Client: A lone glutamate sits beside a cluster of aromatic side chains on the strands of my target, the clostridial metallopeptidase ImmA. What suits this site?

The target: MRKVIINEVNRLIKTYHTRNPFEIAEMMNIEIVYHNLGNLKGYYFYQSRFRFIVINENISEEMQTVICAHELGHDRFHQHLAKNDPIKEFTLFDVTSKPEREANLFTAELLIPDESIMCLVHGECTYSYIAAQLNVPIEIVDFKSQILKYKGYEINSLNISKGNFLKH

The starting 66-residue minibinder: MSEEEIELLKEIQNLAREFVPIIADYYRDEGQNTPESKMESYRAALDEVQAQIDATIARIKEVRAQ

In silico complex, binder last:
């Protein structure tokens, strides 16, 4: 599954010449809608061949970018699940669900170029430093490190992604 | 594709978009102490939009059969 995610991200970047999930969604004719979602961060909605990424207007722009990438991951790999019930994103980093884990891996690979976190491979920085520099949740950096480990890089896992996410 | 079919497809897209705020309001209010009558009104609104989509799809089929 990690290879399929990496290949799809590479295909999207090559096809659309950007890592920006808002630009990719627009060029794929996926409509992005901002709305007050209360505690829900976003969801992916499919109706009558039309696709929508719905993003909570009341979260930070940085989190909106993470949500957009996450819902785009659901469009690419889990569109069939959305046809019956919109995928709810009350908890962005729920690793107890295979589809949510896959969308988080997609998000990490799309938003974080390998070169942006090579200091982790060389032991020259911390996960917290990278998360702050890239303005993404540390959990996304951890998912990216799992992709780098799959690619053959020597990286120490945080092991915190499961502990913190098990509360969801 | 006829001009009428193009307009009917645009209408379906607009109707599909109408689900978005209703679904969002439903999930925002679910799990709070929202009166059941209000929750029922969201479901009725979704049913009405679905009925309009179904009618528009039926009209497209009629246009295509002409």
């Amino acid at each position: 599954m990690r290879k399929v995610i990496i290949n799809e991200v590479n295909r999207l970047i090559k096809t659309y010449h950007t890592r920006n999930p808002f630009e990719i969604a627009e060029m794929m004719n996926i409509e992005i809608v901002y709305h007050n979602l209360g505690n829900l961060k976003g969801y992916y909605f499919y109706q009558s061949r039309f696709r929508f990424i719905v993003i909570n207007e009341n979260i930070s722009e940085e989190m909106q970018t993470v949500i957009c990438a996450h819902e785009l991951g659901h469009d690419r790999f889990h569109q069939h699940l959305a046809k019956n019930d919109p995928i709810k994103e009350f908890t962005l980093f729920d690793v107890t669900s295979k589809p949510e884990r896959e969308a988080n891996l997609f998000t990490a690979e799309l938003l974080i170029p390998d070169e942006s976190i090579m200091c982790l491979v060389h032991g020259e920085c911390t996960y917290s430093y990278i998360a702050a520099q890239l303005n993404v949740p540390i959990e996304i950096v951890d998912f990216k490190s799992q992709i780098l480990k799959y690619k053959g890089y020597e990286i120490n896992s945080l092991n915190i992604s499961k502990g913190n996410f098990l509360k969801h | 594709m006829s001009e009428e079919e193009i307009e009917l497809l645009k209408e379906i897209q607009n109707l599909a978009r109408e689900f978005v705020p209703i679904i969002a309001d439903y999930y925002r209010d679910e799990g709070q102490n929202t009166p059941e009558s209000k929750m029922e009104s969201y479901r009725a609104a979704l049913d009405e939009v679905q009925a309009q989509i179904d009618a528009t799809i039926a009209r497209i089929k009629e246009v295509r059969a002409q």

Consultant: We can compare each variant with the running best, beginning with that design. All structures and outcomes here are computed, and none is measured.

Client: Compare the p.Val20Met variant with the running best: which is predicted to bind more tightly?

Consultant: Binder Val20, in helix 1, nestles against target Val33, Phe45, Phe52 and Val54, and its backbone hydrogen-bonds to target Tyr43. The running best is predicted to bind more tightly. The variant has no reliable pose, so I can only infer that methionine is too long for this spot.

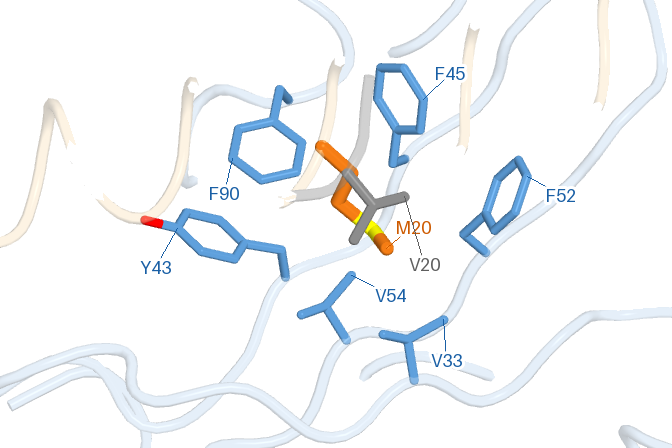
The p.Val20Met substitution, old side chain gray and new orange, with target Val33, Tyr43, Phe45, Phe52, Val54 and Phe90 in blue. Each close-up shows one of several predicted models, with close polar atoms joined by dashes; only those that persist from model to model count as bonds in the text.

Client: Suppose someone swaps in p.Ile23Val. Would that be an upgrade?

Consultant: Binder Ile23, a turn further along, rests on target Tyr43 and Phe45. The prediction is more of a wash. Valine keeps Tyr43 and trades Phe45 for target Pro86, apparently an even exchange.

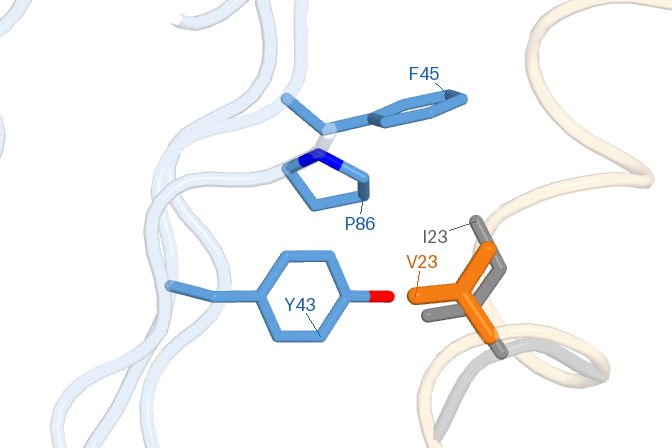
The p.Ile23Val substitution with target Tyr43, Phe45 and Pro86.

Client: Does p.Gln50Arg cost us anything?

Consultant: Binder Gln50, in helix 2, only grazes target Gln47. There is no cost; predicted binding holds. Arginine reaches target Pro86, and binder Ile23, Tyr26 and Tyr27 pick up target Phe90, yet these extra contacts bring no evident benefit.

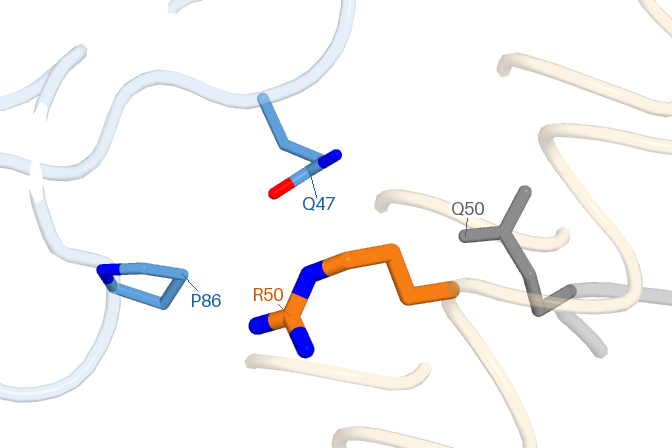
The p.Gln50Arg substitution with target Gln47 and Pro86.

Client: Does the p.Arg17Tyr variant lose predicted affinity?

Consultant: Binder Arg17, in helix 1, forms a salt bridge with target Glu31 and leans on target Phe52. Yes, modelled affinity is lost. No dependable pose emerges, but tyrosine lacks the positive charge to pair with glutamate, which probably contributes.

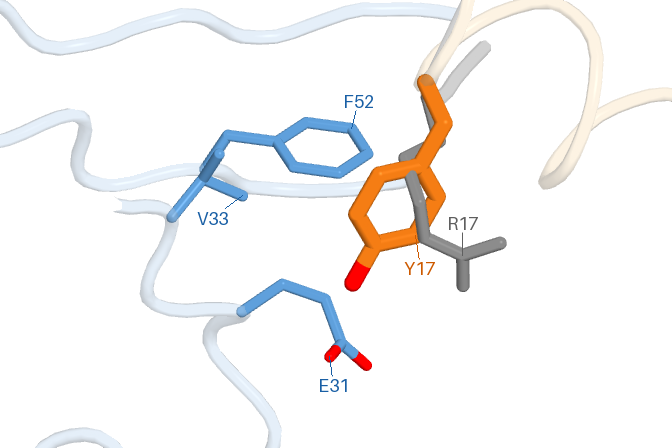
The p.Arg17Tyr substitution with target Glu31, Val33 and Phe52.

Client: Which is expected to bind more tightly, p.Asp25Asn + p.Arg28Gly or the running best?

Consultant: Late in helix 1, binder Asp25 brushes target His35, and binder Arg28 lies against target Leu37. Neither wins; they look equivalent in the predictions. Asn25 has no lasting contact, Gly28 hardly reaches Leu37, and binder Tyr27 gains target Phe90. The old side chains seem dispensable in this design.

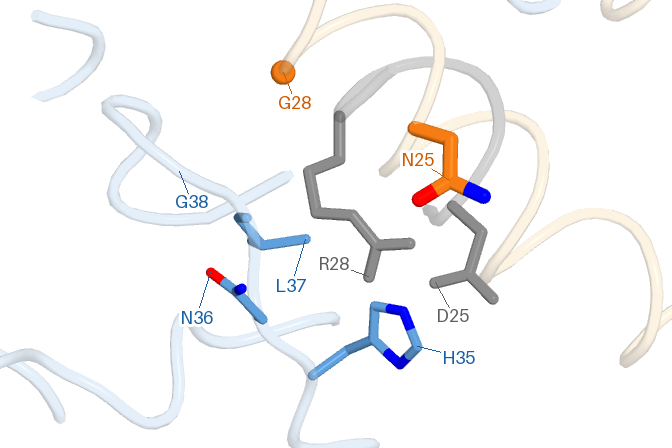
The p.Asp25Asn + p.Arg28Gly substitutions with target His35, Asn36, Leu37 and Gly38.

Client: Would swapping in p.Ile12Leu + p.Ala16Leu be an upgrade?

Consultant: In helix 1, binder Ile12 touches target Phe50, and binder Ala16 touches target Gln47 and Phe52. Yes, a large predicted upgrade, and this becomes the running best. Leu12 stays on Phe50, while Leu16 keeps alanine's partners and adds target Phe45 and Phe50. Elsewhere, binder Ala24 gains a backbone hydrogen bond to target Tyr43, and binder Arg28 bonds to the backbone of target Asn36, though some neighboring packing is lost. Leu16 plausibly fills space among the aromatic rings, but the substitutions come together, so neither gets sole credit.

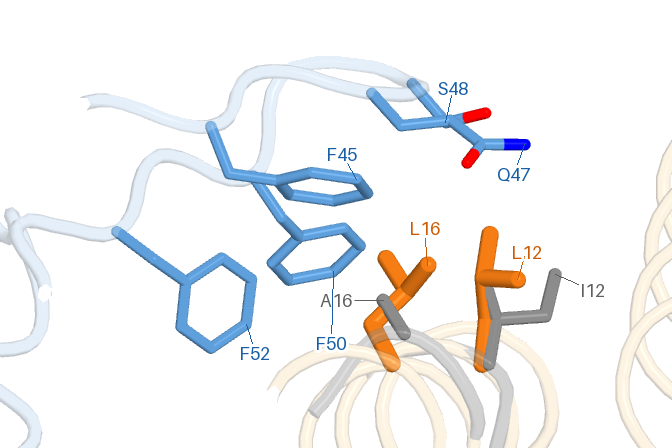
The p.Ile12Leu + p.Ala16Leu substitutions with target Phe45, Gln47, Ser48, Phe50 and Phe52.

Client: Is there any cost to p.Arg17His?

Consultant: Binder Arg17 still pairs with target Glu31 and touches target Phe52. Yes, predicted binding falls sharply. The variant cannot be placed with confidence; histidine, shorter and mostly neutral, is presumably a poor partner for the glutamate.

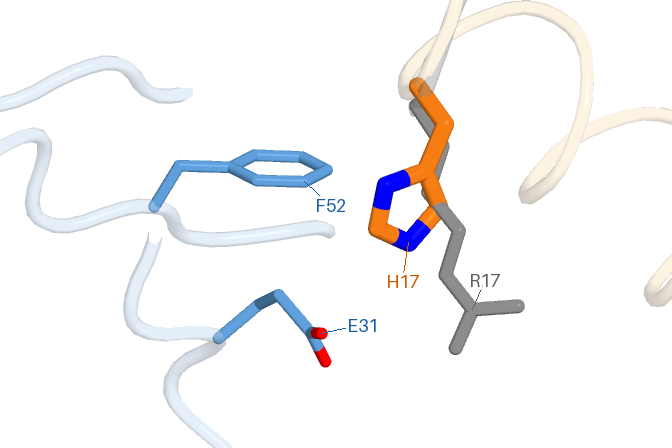
The p.Arg17His substitution with target Glu31 and Phe52.

Client: Does the p.Leu16Asn variant lose modelled affinity?

Consultant: Binder Leu16 sits among target Phe45, Gln47, Phe50 and Phe52. Yes, affinity is predicted to drop. Asparagine retains only Phe50 and Phe52, although binder Gln50 gains a hydrogen bond to Gln47. A polar amide likely suits these rings less well than leucine does.

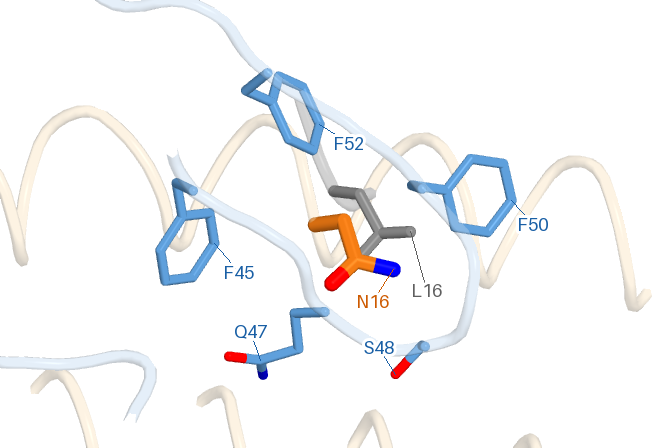
The p.Leu16Asn substitution with target Phe45, Gln47, Ser48, Phe50 and Phe52.

Client: Set p.Tyr27Leu beside the running best: which is modelled as tighter?

Consultant: Binder Tyr27, near the end of helix 1, now contacts target Pro86 and Lys88. The variant is predicted to be tighter and becomes the running best. Leucine settles against target Leu40 and Tyr43, and binder Ile23 regains target Phe45, while binder Arg28 loses its hydrogen bond. A compact nonpolar side chain may fit this patch better.

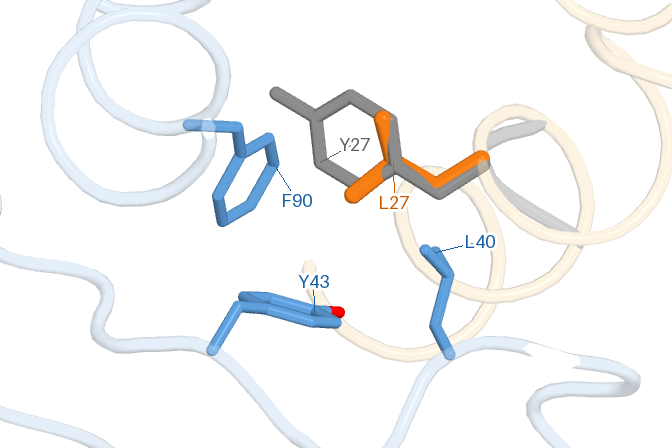
The p.Tyr27Leu substitution, with the old binder laid onto the new pose, beside target Leu40, Tyr43 and Phe90.

Client: Suppose p.Leu27His goes in. Is that an upgrade?

Consultant: Binder Leu27 lies against target Leu40 and Tyr43. No, it is a predicted downgrade. Histidine leaves both for target Phe90, and binder Ala24 loses its bond to Tyr43. The polar ring probably matches that hydrophobic patch poorly.

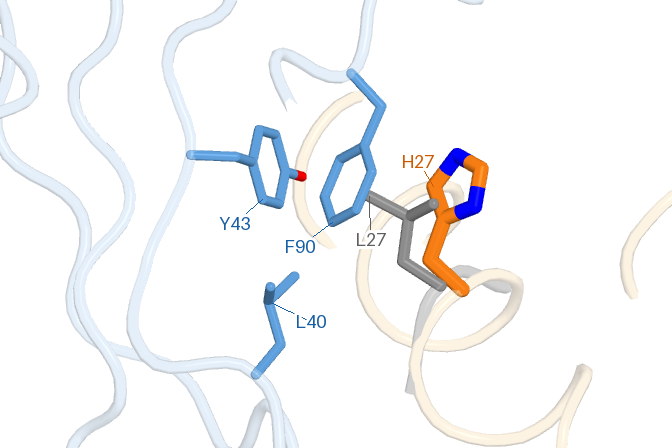
The p.Leu27His substitution with target Leu40, Tyr43 and Phe90.

Client: Does p.Arg17Lys cost us anything?

Consultant: Binder Arg17 lies along target Glu31, making its salt bridge. Yes, computed binding weakens. Lysine touches target Phe52 but forms no bridge here, suggesting that arginine's reach and broad charged head matter beyond charge alone.

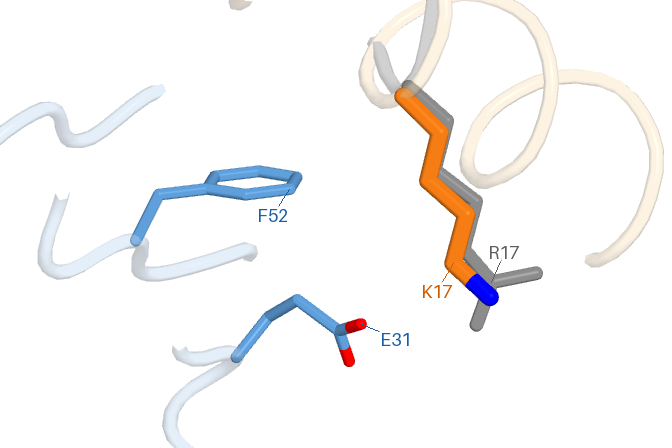
The p.Arg17Lys substitution with target Glu31 and Phe52.

Client: Is the p.Phe19Trp variant expected to lose affinity?

Consultant: Binder Phe19, midway along helix 1, meets target Phe45. Yes, predicted affinity is lost. Tryptophan keeps that contact, but binder Leu16 loses Phe45, and binder Val20 and Ile23 lose contacts with target Tyr43. The larger ring may push its neighbors out of place.

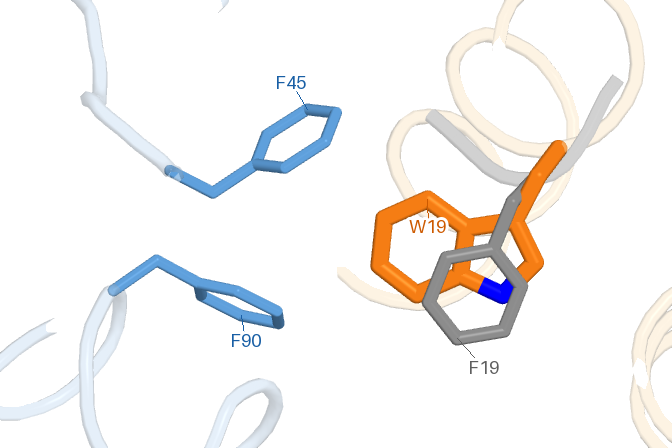
The p.Phe19Trp substitution with target Phe45 and Phe90.

Client: Between p.Leu9Glu and the running best, which has the tighter predicted binding?

Consultant: Binder Leu9, early in helix 1, just skims target Phe50. Neither; they are modelled as equivalent. Glutamate forms a salt bridge with target Arg49, but at the rim, water may compete away its benefit.

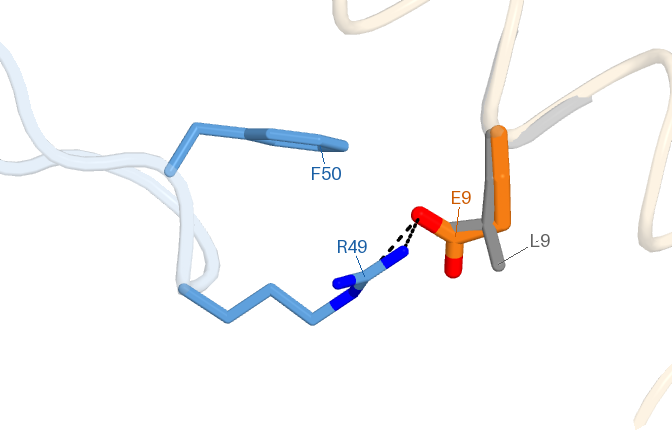
The p.Leu9Glu substitution with target Arg49 and Phe50.

Client: Would p.Gln13Arg be an upgrade?

Consultant: Binder Gln13, in helix 1, rests on target Phe50. No, it is predicted to be a wash. Arginine rests there too, so either side chain's carbon stem can probably do the job.

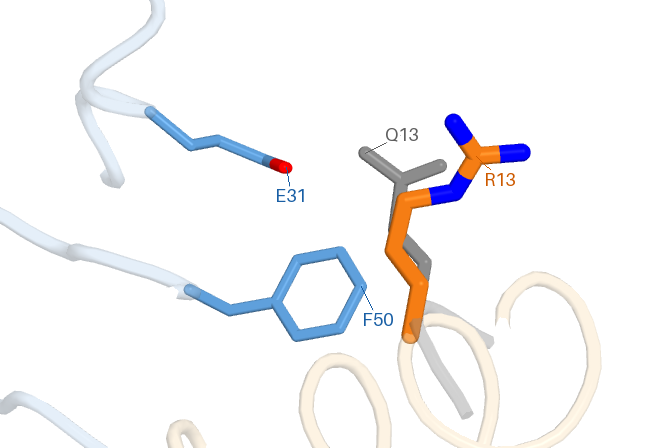
The p.Gln13Arg substitution with target Glu31 and Phe50.

Client: Does the trial with p.Arg17Lys + p.Leu27Glu carry a cost?

Consultant: Binder Arg17 pairs with target Glu31, and binder Leu27 contacts target Leu40 and Tyr43. Yes, a large loss of binding is predicted. Lys17 does keep the salt bridge this time, but Glu27 shifts to target Phe90, and other binder contacts with target Tyr43 and Phe45 fall away. A charge beside the hydrophobic patch probably adds to lysine's penalty, though Glu27 is not seen alone.

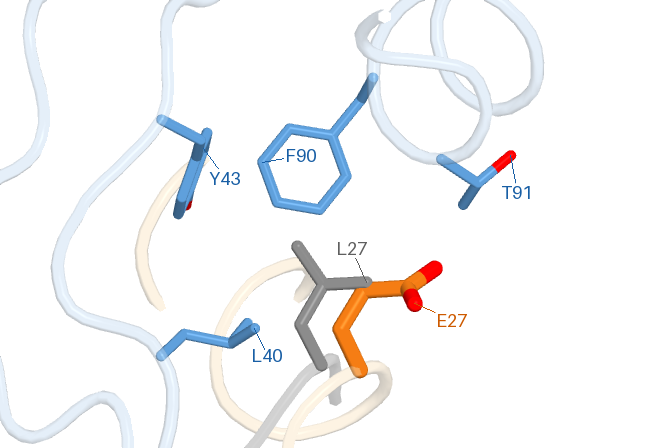
The p.Leu27Glu substitution with target Leu40, Tyr43, Phe90 and Thr91.

Client: Does the p.Leu9Ala variant lose computed affinity?

Consultant: Binder Leu9 makes only glancing contact with target Phe50. No, predicted affinity is preserved. Alanine's contact is similarly faint, consistent with a position that contributes little.

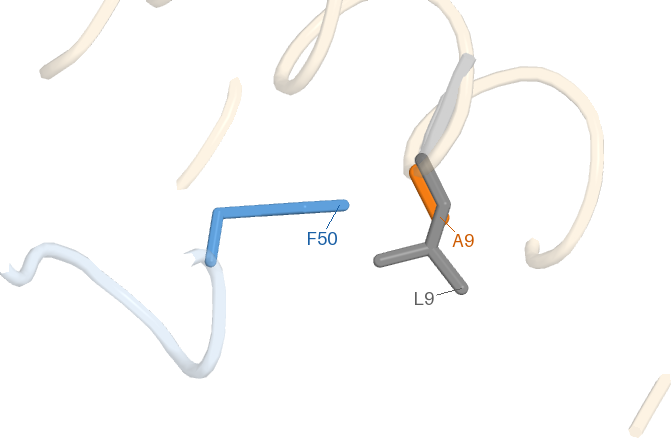
The p.Leu9Ala substitution with target Phe50.

Client: Compare p.Ile23Gln with the running best: which is expected to hold the target more tightly?

Consultant: Binder Ile23 sits against target Tyr43 and Phe45. The variant is predicted to bind more tightly, and it is carried forward. Glutamine keeps both contacts and adds a hydrogen bond to Tyr43. Binder Val20 gains target Val33, binder Leu27 gains target Pro86, and binder Gln50 bonds to target Gln47. The likely advantage is a stem that still packs, with a tip that finds a polar partner.

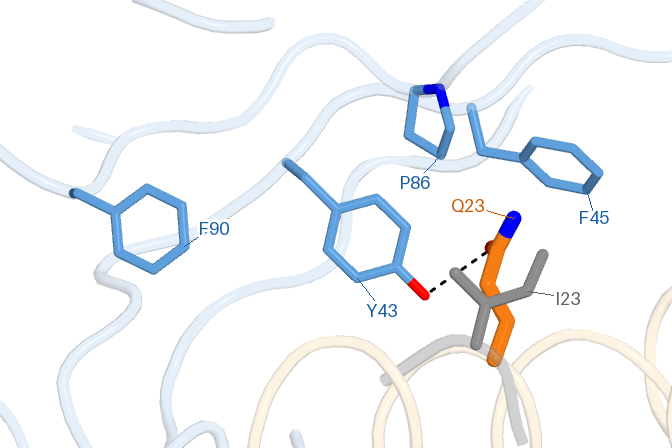
The p.Ile23Gln substitution with target Tyr43, Phe45, Pro86 and Phe90.

Client: Suppose someone swaps in p.Leu16Asn + p.Gln50Arg. Is that an upgrade?

Consultant: Binder Leu16 contacts target Phe45, Gln47, Phe50 and Phe52, while binder Gln50 hydrogen-bonds to Gln47. No, the prediction is a downgrade. Both new residues bond to Gln47, but Asn16 and binder Val20 are no longer on Phe45. As asparagine alone also fares worse, lost nonpolar packing is the likely cause.

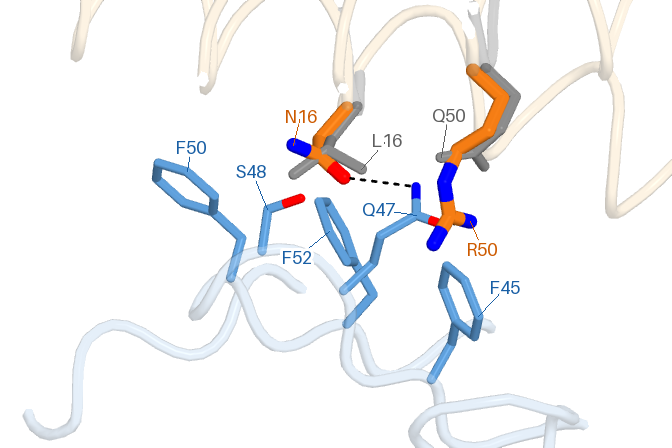
The p.Leu16Asn + p.Gln50Arg substitutions with target Phe45, Gln47, Ser48, Phe50 and Phe52.

Client: Which design ranks best overall?

Consultant: The one carrying p.Ile12Leu + p.Ala16Leu + p.Ile23Gln + p.Tyr27Leu. It is predicted to bind far better than the start, with a confidently modelled interface.

Its sequence: MSEEEIELLKELQNLLREFVPIQADYLRDEGQNTPESKMESYRAALDEVQAQIDATIARIKEVRAQ

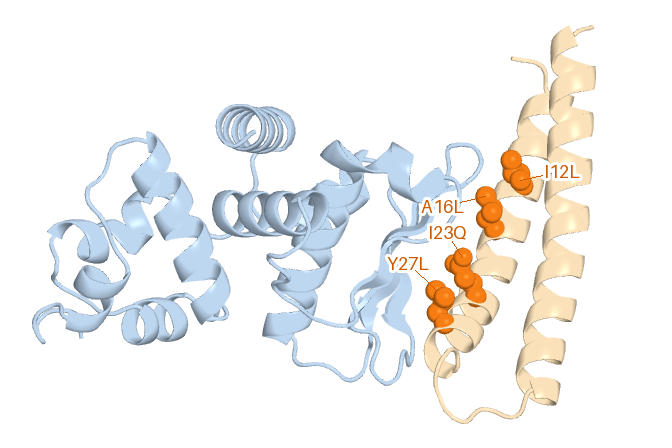
The whole final complex, target pale blue and binder pale orange, with side chains that differ from the start as orange spheres.

Client: So what does this target want from a binder?

Consultant: The predictions favor one helix face laid across the target's aromatic strands. Binder position 16 suits leucine among target Phe45, Phe50 and Phe52, accompanied here by Leu12. Position 20 prefers valine to methionine, and 19 prefers phenylalanine to tryptophan, so extra bulk seems useful only where there is room. Position 27 favors leucine beside target Tyr43.

The favored polar residues have specific partners: binder Arg17 for target Glu31, and binder Gln23, which both packs against and hydrogen-bonds to target Tyr43. Binder positions 9, 13, 25, 28 and 50 tolerate the substitutions tried, and an added salt bridge at the rim brings no predicted gain.

The predictions argue against replacing Arg17, even with lysine, against enlarging 19 or 20, and against polar or charged side chains at 16 or 27.